Reading a nanobody interface on a bacterial macro domain

The target is a macro domain-containing protein from the bacterium Sutterella, and the sequence used may be one domain of a longer protein. Macro domains are a widespread fold, many of which bind ADP-ribose. The binder is a nanobody, a single antibody domain that usually holds its target with three loops, CDR1, CDR2 and CDR3. Its residues are numbered here sequentially along the chain, not by an antibody scheme. All structures and outcomes below are computed; no binding has been measured.

Target sequence: MQPCAISVIKGDITTLDVDAIINSANRSLLGGGGVDRAIHRAAGRELLAECIELCGCPVGESRLTKGYALPARHVIHTVGPVWLGGASDEVETLRRAVTSALDIARDMKFETVACCCISRGIHRFPVDLAAKTTLEAMLAHDFAGRVTVCAYTDEDLEAYKALLPQ

Starting nanobody sequence: EVQLVESGGGVVQPGGSLRLSCAASGSIDEILVMAWYRQAPGKQRELVALIKGDGEIYSADSVKGRFTISRVNAKDTVYLQMNSLRPEDTALYYCYMEAEQGGLELEYWGQGTLVTVSS

Folding the sequences together gives this model.
């Protein structure tokens, strides 16, 4: 198994010029808060229209759209779990969500993807556990491109830095 | 406990108007999306209109120009003004909300209100 190349930055994922950005979406795909709101605003109204045509997405799965007004050519809308205390299979569900996003990136033959911190905002997944679970899923995947984790907050940035080689 | 309470459904003649309302009861920190869906007999549930927390609006092509979604500031209430009603608008209309509550993002559905357009 050949893992993807992983790096982490602090920044605004909506500005990144990559093949796809991985969005932290809700089951409705109608746009929510946090990074999802920022992505929809930056992409423009056509993104919402395409998302509506997809008719939602189950938790643990992903759906592909165009990037519209984003510098990124595509958006991968990934539905991570809401943290409910850890007894509802949230870790495995987040792992499945990340895997499903990278399945799309592999199948589309993308070379560069950027990933927000899935389930971290108003889904409230604990920061260290989310970073660990996400990186484990990325390292286990056979996507061969470059993955940039784009952390919006210092807290998420530091969690990923603690887990990645200097 | 948050609940969505719909009202305003009923029987109306073709060409008539109805106004649906949906009020959220309970404590809500922030509304992210409010929407109306409908389900006609034998058909799948479909999105009719939505309004996002920042005011962005979408209406399905089948209802554009006839239905208007709106939200009253300072209230957790959304309305669907339905004009020029047609028999094909006959359906059970559901209110839907995505909201932040207690630091979690949650989805809520109403019980539905029946709209019948018939002569």
């Amino acid at each position: 198994m050949q893992p993807c190349a992983i790096s982490v930055i602090k920044g605004d994922i909506t500005t990144l010029d990559v093949d796809a950005i991985i969005n932290s979406a809700n089951r409705s795909l109608l746009g929510g808060g946090g990074v999802d709101r920022a992505i929809h605003r930056a992409a423009g109204r056509e993104l919402l229209a395409e998302c509506i045509e997809l008719c939602g997405c189950p938790v643990g799965e992903s759906r592909l759209t165009k990037g519209y007004a984003l510098p990124a050519r595509h958006v991968i809308h990934t539905v991570g779990p809401v943290w409910l205390g850890g007894a509802s299979d949230e870790v495995e569900t987040l792992r499945r969500a990340v895997t499903s996003a990278l399945d799309i990136a592999r199948d589309m033959k993308f070379e560069t993807v950027a990933c927000c911190c899935i389930s971290r905002g108003i889904h409230r997944f604990p920061v260290d556990l989310a970073a660990k679970t996400t990186l484990e899923a990325m390292l286990a995947h056979d996507f061969a491109g470059r993955v940039t984790v784009c952390a919006y907050t210092d807290e998420d940035l530091e969690a990923y830095k603690a887990l990645l080689p200097q | 406990e948050v609940q969505l309470v719909e009202s305003g459904g009923g029987v109306v003649q073709p060409g008539g108007s109805l106004r649906l309302s949906c009020a959220a009861s309970g404590s809500i920190d922030e509304i992210l999306v409010m929407a109306w869906y409908r389900q006609a007999p034998g058909k799948q549930r479909e999105l009719v209109a939505l309004i996002k927390g920042d005011g962005e609006i979408y209406s399905a092509d089948s209802v554009k120009g006839r239905f208007t979604i709106s939200r009253v500031n300072a209230k957790d209430t959304v309305y669907l003004q339905m004009n020029s009603l047609r028999p094909e608008d006959t359906a059970l209309y559901y209110c839907y909300m995505e909201a932040e509550q207690g630091g979690l993002e949650l989805e809520y559905w109403g019980q539905g209100t029946l709209v019948t357009v018939s002569s």

In the starting model, the nanobody sits over target loops carrying Asn26 to Gly33 and Ile122 to Arg124, and beside helices carrying Arg37, Arg41, Arg45, Leu48 and Ile52. The site thus mixes greasy patches, glycine-rich loops and many positive charges. From the binder, Glu30 in CDR1 forms a salt bridge with target Arg37, while Leu32 and Val33 rest against the glycines and Leu30. In CDR2, Leu50 and Lys52 also meet Leu30, Glu56 lies along Arg45, and Tyr58 covers Ile52. In CDR3, Glu98 and Glu105 hydrogen-bond to Asn26, and Glu107 pairs with Arg27. This design is the first reference; a variant replaces it only if it is predicted to be better.

The first variant carries the substitution tyrosine 58 to tryptophan, at the edge of CDR2. It is expected to be a stronger binder and becomes the reference. The tyrosine lies against the target's Ile52, and the tryptophan keeps that same contact. Tryptophan is larger and less polar, so it probably covers this greasy spot more fully.

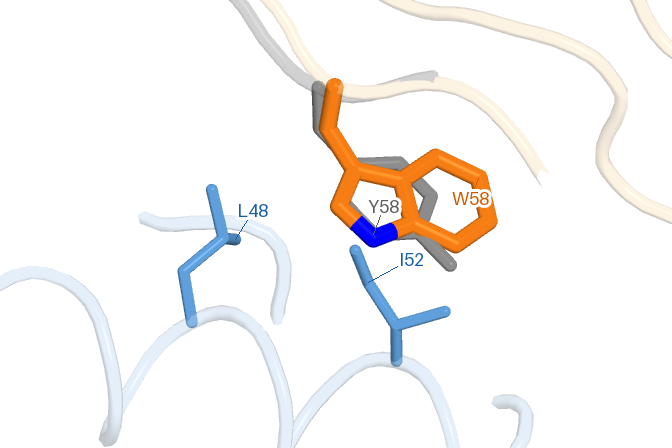
Tyrosine 58 to tryptophan, with the old side chain in gray, the new one in orange, and target residues Leu48 and Ile52 in blue. These views use one predicted model apiece and draw its polar contacts as dashes; the text follows the consensus of the predictions, so the two can differ.

Next comes glycine 103 to arginine, in CDR3. Predicted affinity is about unchanged, and the reference stays. The glycine makes only slight contact with the target's Ile122 and Arg124. The arginine lies against Arg124, which adds contact but also brings two positive charges together. These effects may roughly cancel.

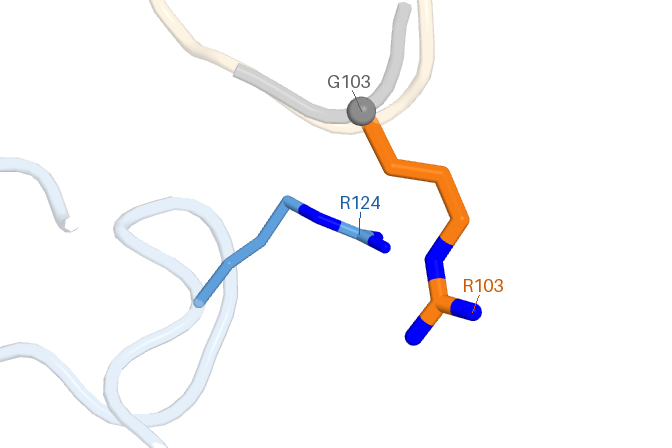
Glycine 103 to arginine, shown beside target residue Arg124.

The following variant changes lysine 52 to serine, in CDR2. It is predicted to weaken binding, so the reference is kept. The lysine side chain hydrogen-bonds to the backbone of the target's Leu30; the short serine has no lasting contact with the target. Nearby, the binder's Asp54 picks up salt bridges with target Arg37 and Arg41, while Glu56 loses its contact with Arg45. The new salt bridges evidently do not make up for what is lost, probably because serine is too short to replace lysine's reach.

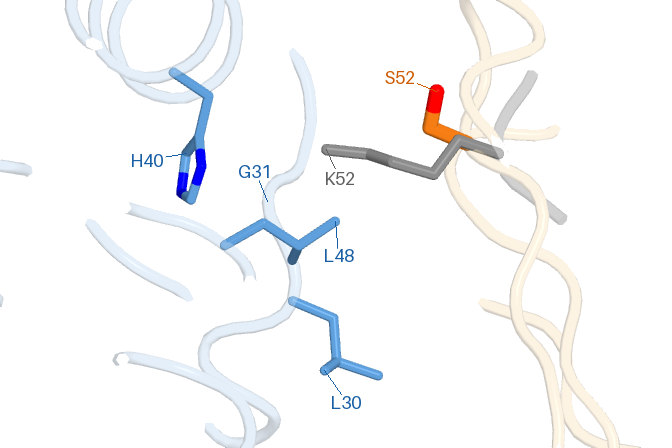
Lysine 52 to serine, with target residues Leu30, Gly31, His40 and Leu48.

In another variant, leucine 50 in CDR2 becomes methionine. This substitution is computed to be unfavorable, and the reference stands. The leucine nestles against the target's Leu30. The methionine touches both Leu30 and Leu48, yet the binder's Val33 loses its hold on Leu30 and Glu56 its contact with Arg45, while Tyr96 gains one with Ser28. Methionine is greasy too, so the difference may lie in its longer, more flexible shape, which seems to suit the neighboring contacts less well.

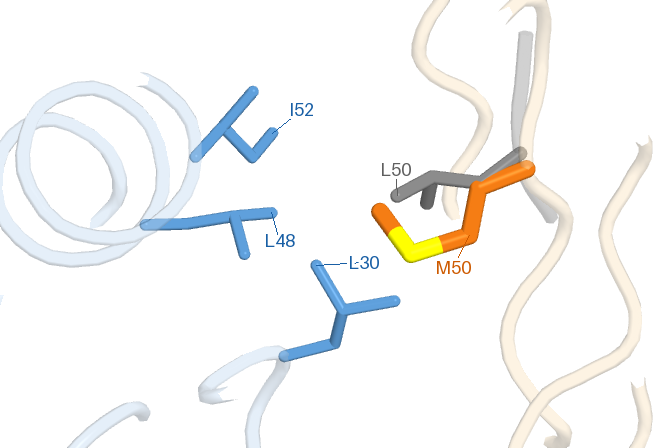
Leucine 50 to methionine, with target residues Leu30, Leu48 and Ile52.

The substitution glutamate 98 to isoleucine falls in CDR3. It is predicted to improve binding, and the variant becomes the new reference, now carrying Trp58 and Ile98. The glutamate hydrogen-bonds to the target's Asn26 and Ser28; the isoleucine gives these up for light contact with Asn26, Ser28 and Gly31. Around it, the binder's Tyr96 now meets Ser28. A likely reason is that a greasy side chain avoids the cost of stripping water from a charged one, a cost the two hydrogen bonds may not have repaid.

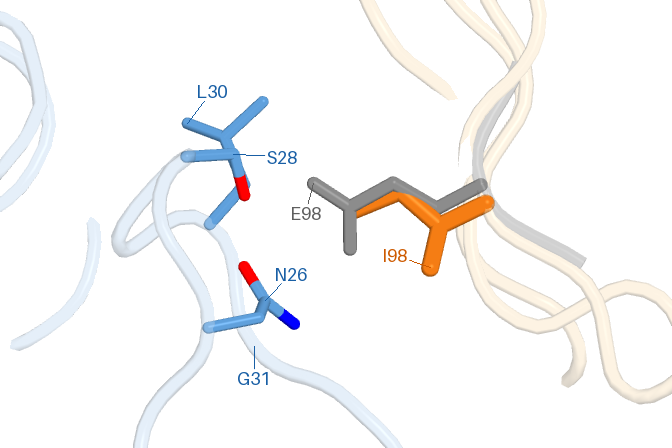
Glutamate 98 to isoleucine, with target residues Asn26, Ser28, Leu30 and Gly31.

In CDR2, isoleucine 57 is changed to arginine. The variant is expected to bind about as well as the reference, which remains in place. The contact here is a hydrogen bond from the binder's own backbone to the target's Arg45, and it is present before and after. Since the side chain makes no listed contact, its identity probably matters little to the target.

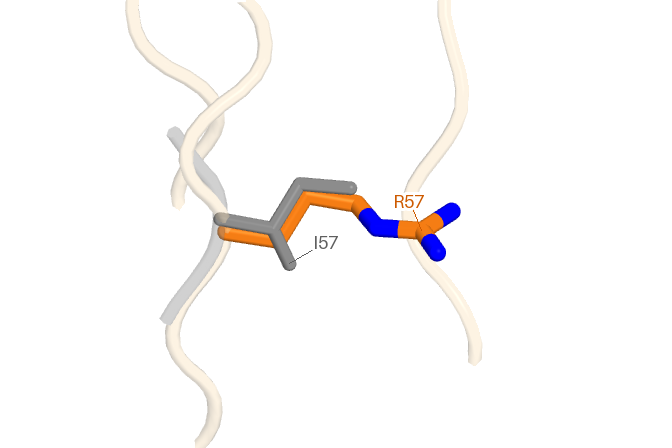
Isoleucine 57 to arginine, a position where no target residue lies close enough to be drawn.

Position 98 is then revisited, with isoleucine going to valine. Binding is predicted to be essentially unchanged, and isoleucine is retained. The valine still brushes the target's Asn26 and Ser28 but no longer reaches Gly31. Elsewhere, the binder's Leu104 gains contact with Val82 while Glu100 loses contact with Ile122. Both side chains are greasy and branched, which may be what counts here more than one extra carbon.

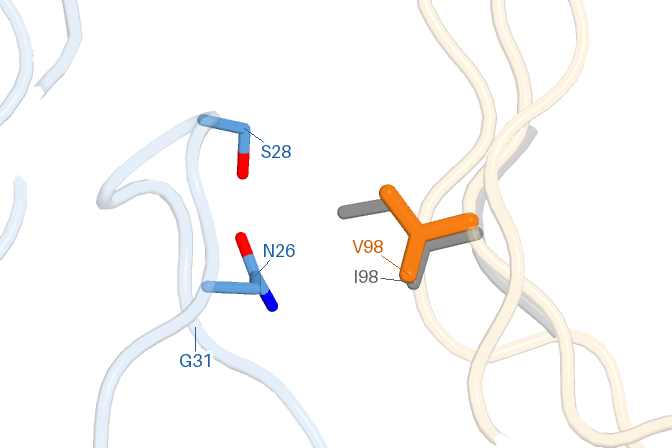
Isoleucine 98 to valine, with target residues Asn26, Ser28 and Gly31.

The next variant replaces glutamate 105, in CDR3, with proline. It is predicted to impair binding severely, and the reference is unchanged. The glutamate hydrogen-bonds to the target's Asn26 and His123, lies against both of them and Ile122, and shares a backbone-to-backbone hydrogen bond with Ile122. The proline keeps only greasy contact, with Val82 and Ile122. Proline has no acidic group and no backbone N–H to offer, so it plausibly strips away most of what holds this spot together.

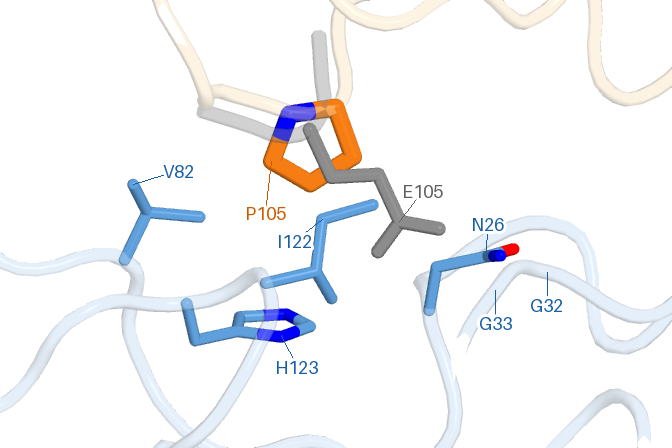
Glutamate 105 to proline, with target residues Asn26, Gly32, Gly33, Val82, Ile122 and His123.

In CDR1, valine 33 is exchanged for tyrosine. The variant is computed to be a far weaker binder, and the reference holds. The valine is a small side chain facing the target's Leu30. The tyrosine still touches Leu30 and even gains a hydrogen bond to Ser28, but the binder's Leu50 loses its own contact with Leu30. The probable problem is bulk: a large ring crowds a place where a small side chain had fit.

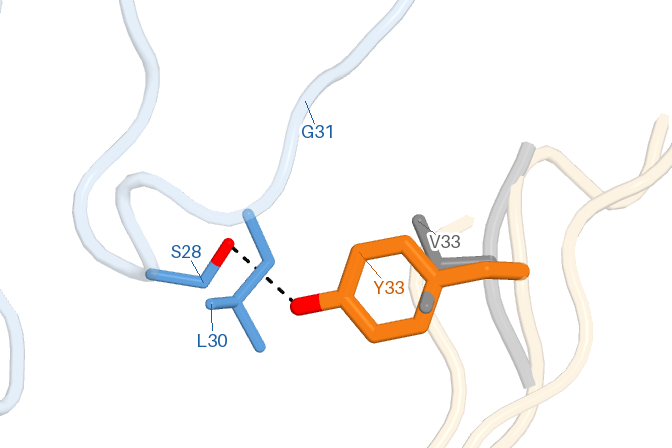
Valine 33 to tyrosine, with target residues Ser28, Leu30 and Gly31.

Beside it, leucine 32 is changed to valine. Predicted affinity decreases, and leucine is kept. The leucine covers the target's Gly32 and Gly33; the valine covers only Gly32. In CDR3, Glu100 loses its contact with Ile122, and Glu105 loses both its hydrogen bond and its contact with His123. Valine is shorter, and so probably fills the space over the glycines less well.

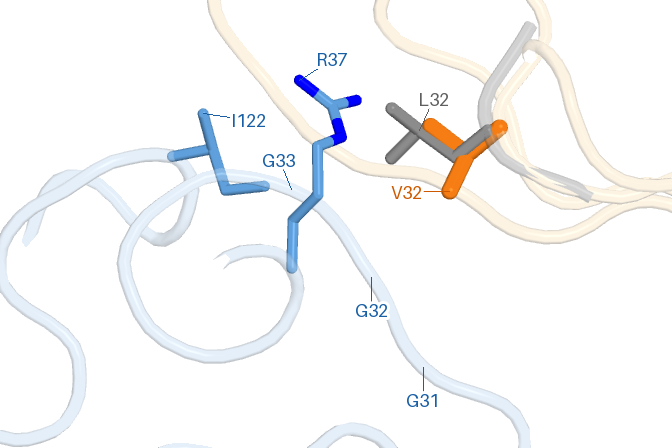
Leucine 32 to valine, with target residues Gly31, Gly32, Gly33, Arg37 and Ile122.

Aspartate 54, in CDR2, is substituted by tyrosine. The result is predicted to be level with the reference, which stays. The aspartate has only a slight contact with the target's Arg41, whereas the tyrosine lies against both Arg37 and Arg41. Broader contact with the arginines may be offset by the loss of a negative charge near them.

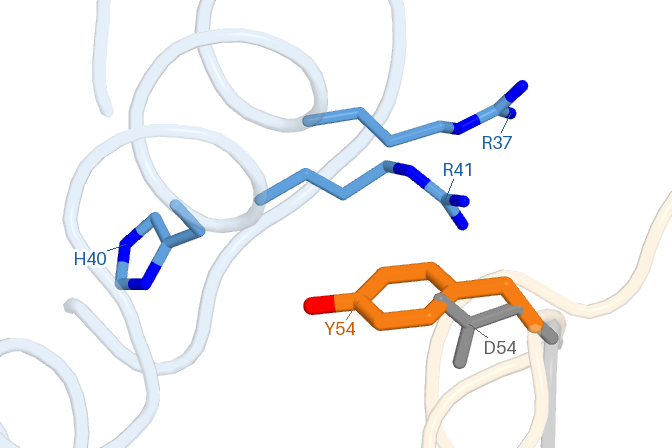
Aspartate 54 to tyrosine, with target residues Arg37, His40 and Arg41.

Isoleucine 57 is tried again, this time as threonine. Once more, no real change in binding is expected, and the reference remains. The backbone hydrogen bond to the target's Arg45 persists, as it did with arginine. Greasy, charged and small polar side chains thus all appear acceptable, consistent with a position that contributes through its backbone.

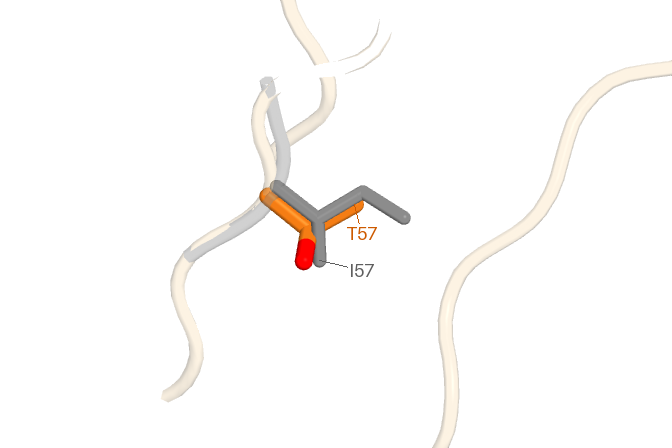
Isoleucine 57 to threonine, a position where no target residue lies close enough to be drawn.

Lysine 52 also returns, now changed to tyrosine. The variant is expected to be a weaker binder, and lysine stays. Unlike serine, tyrosine keeps the hydrogen bond to the backbone of the target's Leu30, and it adds contact with Arg37. The binder's Asp54 and Glu56 gain salt bridges with Arg37, but Glu30 loses its own. That one hydrogen bond is therefore not the whole value of lysine; its long, slim, flexible chain may simply fit better than either a short side chain or a bulky ring.

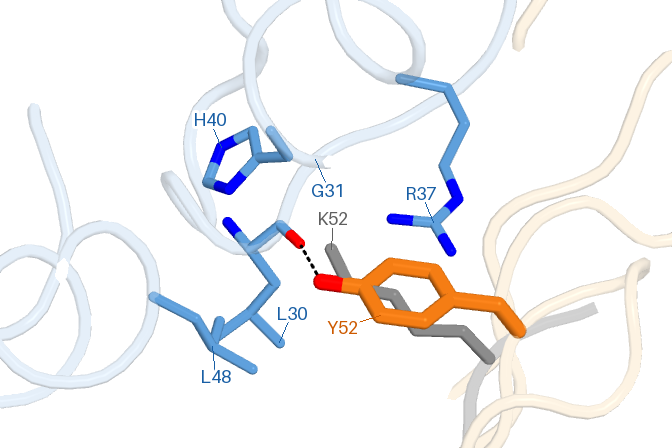
Lysine 52 to tyrosine, with target residues Leu30, Gly31, Arg37, His40 and Leu48.

In CDR3, glutamate 100 is shortened to aspartate. Binding is predicted to stay about the same, and the reference is not replaced. The glutamate lies against the target's Ile122, while the aspartate only grazes it; the binder's Leu104 meanwhile gains contact with Val82. The charge is the same and the side chain just one carbon shorter, so a small effect is unsurprising.

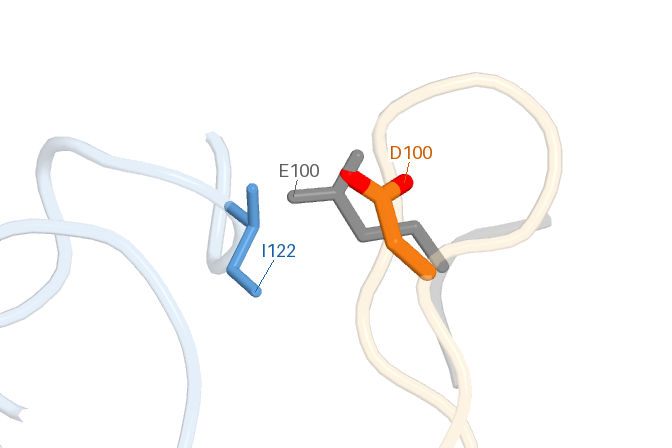
Glutamate 100 to aspartate, with target residue Ile122.

The same shortening, glutamate to aspartate, is made at position 105. It is predicted to weaken binding, and glutamate is kept. The aspartate retains the backbone pairing with the target's Ile122 and hydrogen-bonds to the backbone of Gly33, but loses Asn26 and His123. The acid is still there, so its reach is the likely issue. The loss is smaller than with proline, which also gives up the backbone pairing.

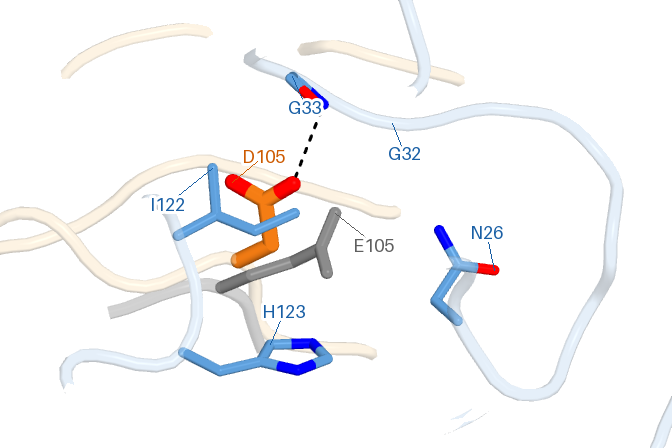
Glutamate 105 to aspartate, with target residues Asn26, Gly32, Gly33, Ile122 and His123.

Leucine 50 is next changed to tyrosine. This is computed to be highly unfavorable, and the reference stands. The leucine touches the target's Leu30 and Leu48; the tyrosine keeps only Leu48. The binder's Leu32 loses Gly33, and the backbone of residue 57 loses its hydrogen bond to Arg45. A large, partly polar ring probably cannot fit here without disturbing its neighbors.

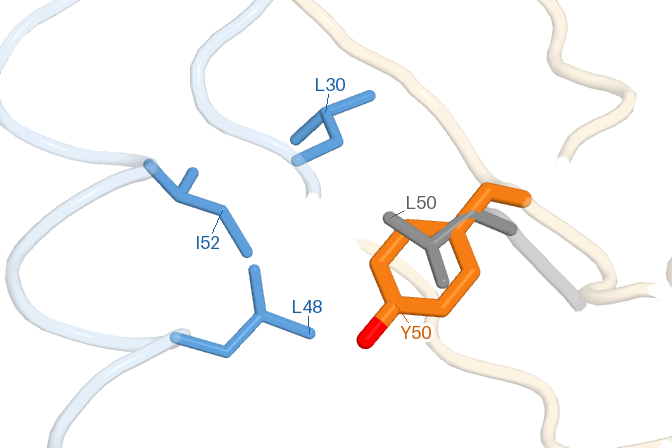
Leucine 50 to tyrosine, with target residues Leu30, Leu48 and Ile52.

Glutamine 101, in CDR3, is changed to valine. The substitution is predicted to strengthen binding, and the variant becomes the reference. Neither side chain has a lasting contact with the target. The one listed gain is the binder's Leu104 against Val82, but that contact also appears in variants that are no better or much worse, so it does not explain the result. An effect on the shape or stability of the loop is possible, but the contacts cannot show it.

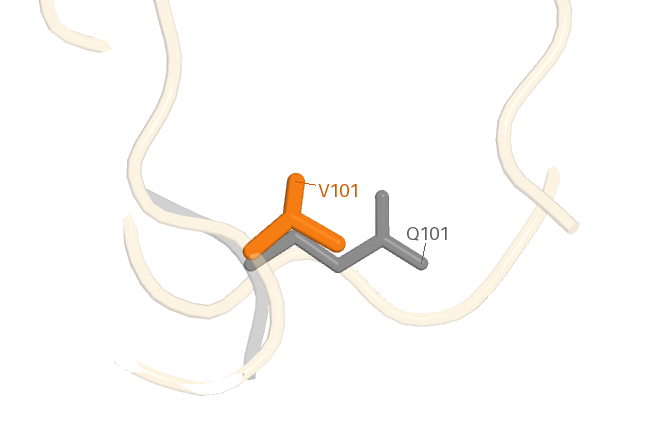
Glutamine 101 to valine, a position where no target residue lies close enough to be drawn.

This last reference is the best design overall, and it is predicted to bind far better than the starting one. It carries Trp58, Ile98 and Val101.

Final nanobody sequence: EVQLVESGGGVVQPGGSLRLSCAASGSIDEILVMAWYRQAPGKQRELVALIKGDGEIWSADSVKGRFTISRVNAKDTVYLQMNSLRPEDTALYYCYMIAEVGGLELEYWGQGTLVTVSS

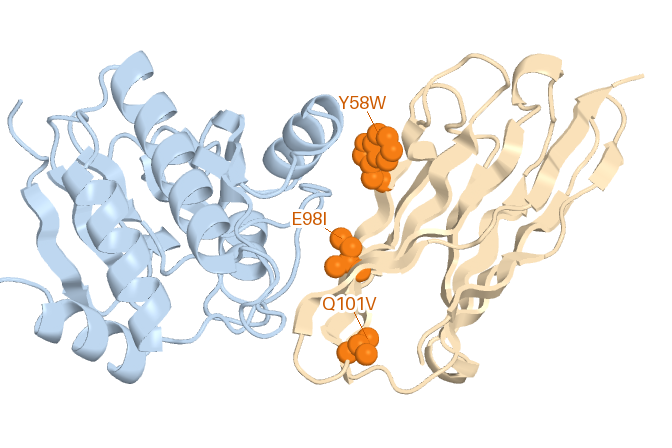
The whole final complex, with the target in pale blue, the binder in pale orange, and the side chains that differ from the start as orange spheres.

What the predictions favor for this target is a greasy core ringed by acids. At the core, binder position 50 wants leucine against the target's Leu30: methionine is predicted to be worse and tyrosine much worse. Position 32 wants leucine over Gly32 and Gly33, and position 33 a side chain smaller than tyrosine. Position 58 favors a broad aromatic, tryptophan over tyrosine, against Ile52. Position 98 favors a branched greasy side chain over glutamate, with isoleucine and valine about equal.

Around this core, glutamate 105 is the key polar residue. It needs its full length to reach Asn26 and His123, and a residue other than proline to keep the backbone pairing with Ile122. Lysine 52 is preferred to both serine and tyrosine. The target's arginines offer partners for acids: in the final model Glu30, Asp54, Glu56 and Glu107 form salt bridges with Arg37, Arg41, Arg45 and Arg27. Of these, only Asp54 was varied, and tyrosine served about as well there, so the worth of each salt bridge remains untested.

Positions 57, 100 and 103 tolerate the changes tried, which leaves room to adjust other properties. Valine at 101 is favored for reasons the contacts do not reveal. The main things to avoid are large rings at 33 and 50, shortened side chains at 32, 52 and 105, and proline at 105. New contacts alone are also a poor guide: several variants gain a hydrogen bond or salt bridge and are still predicted to bind less well, because the fit around them suffers or other contacts are lost.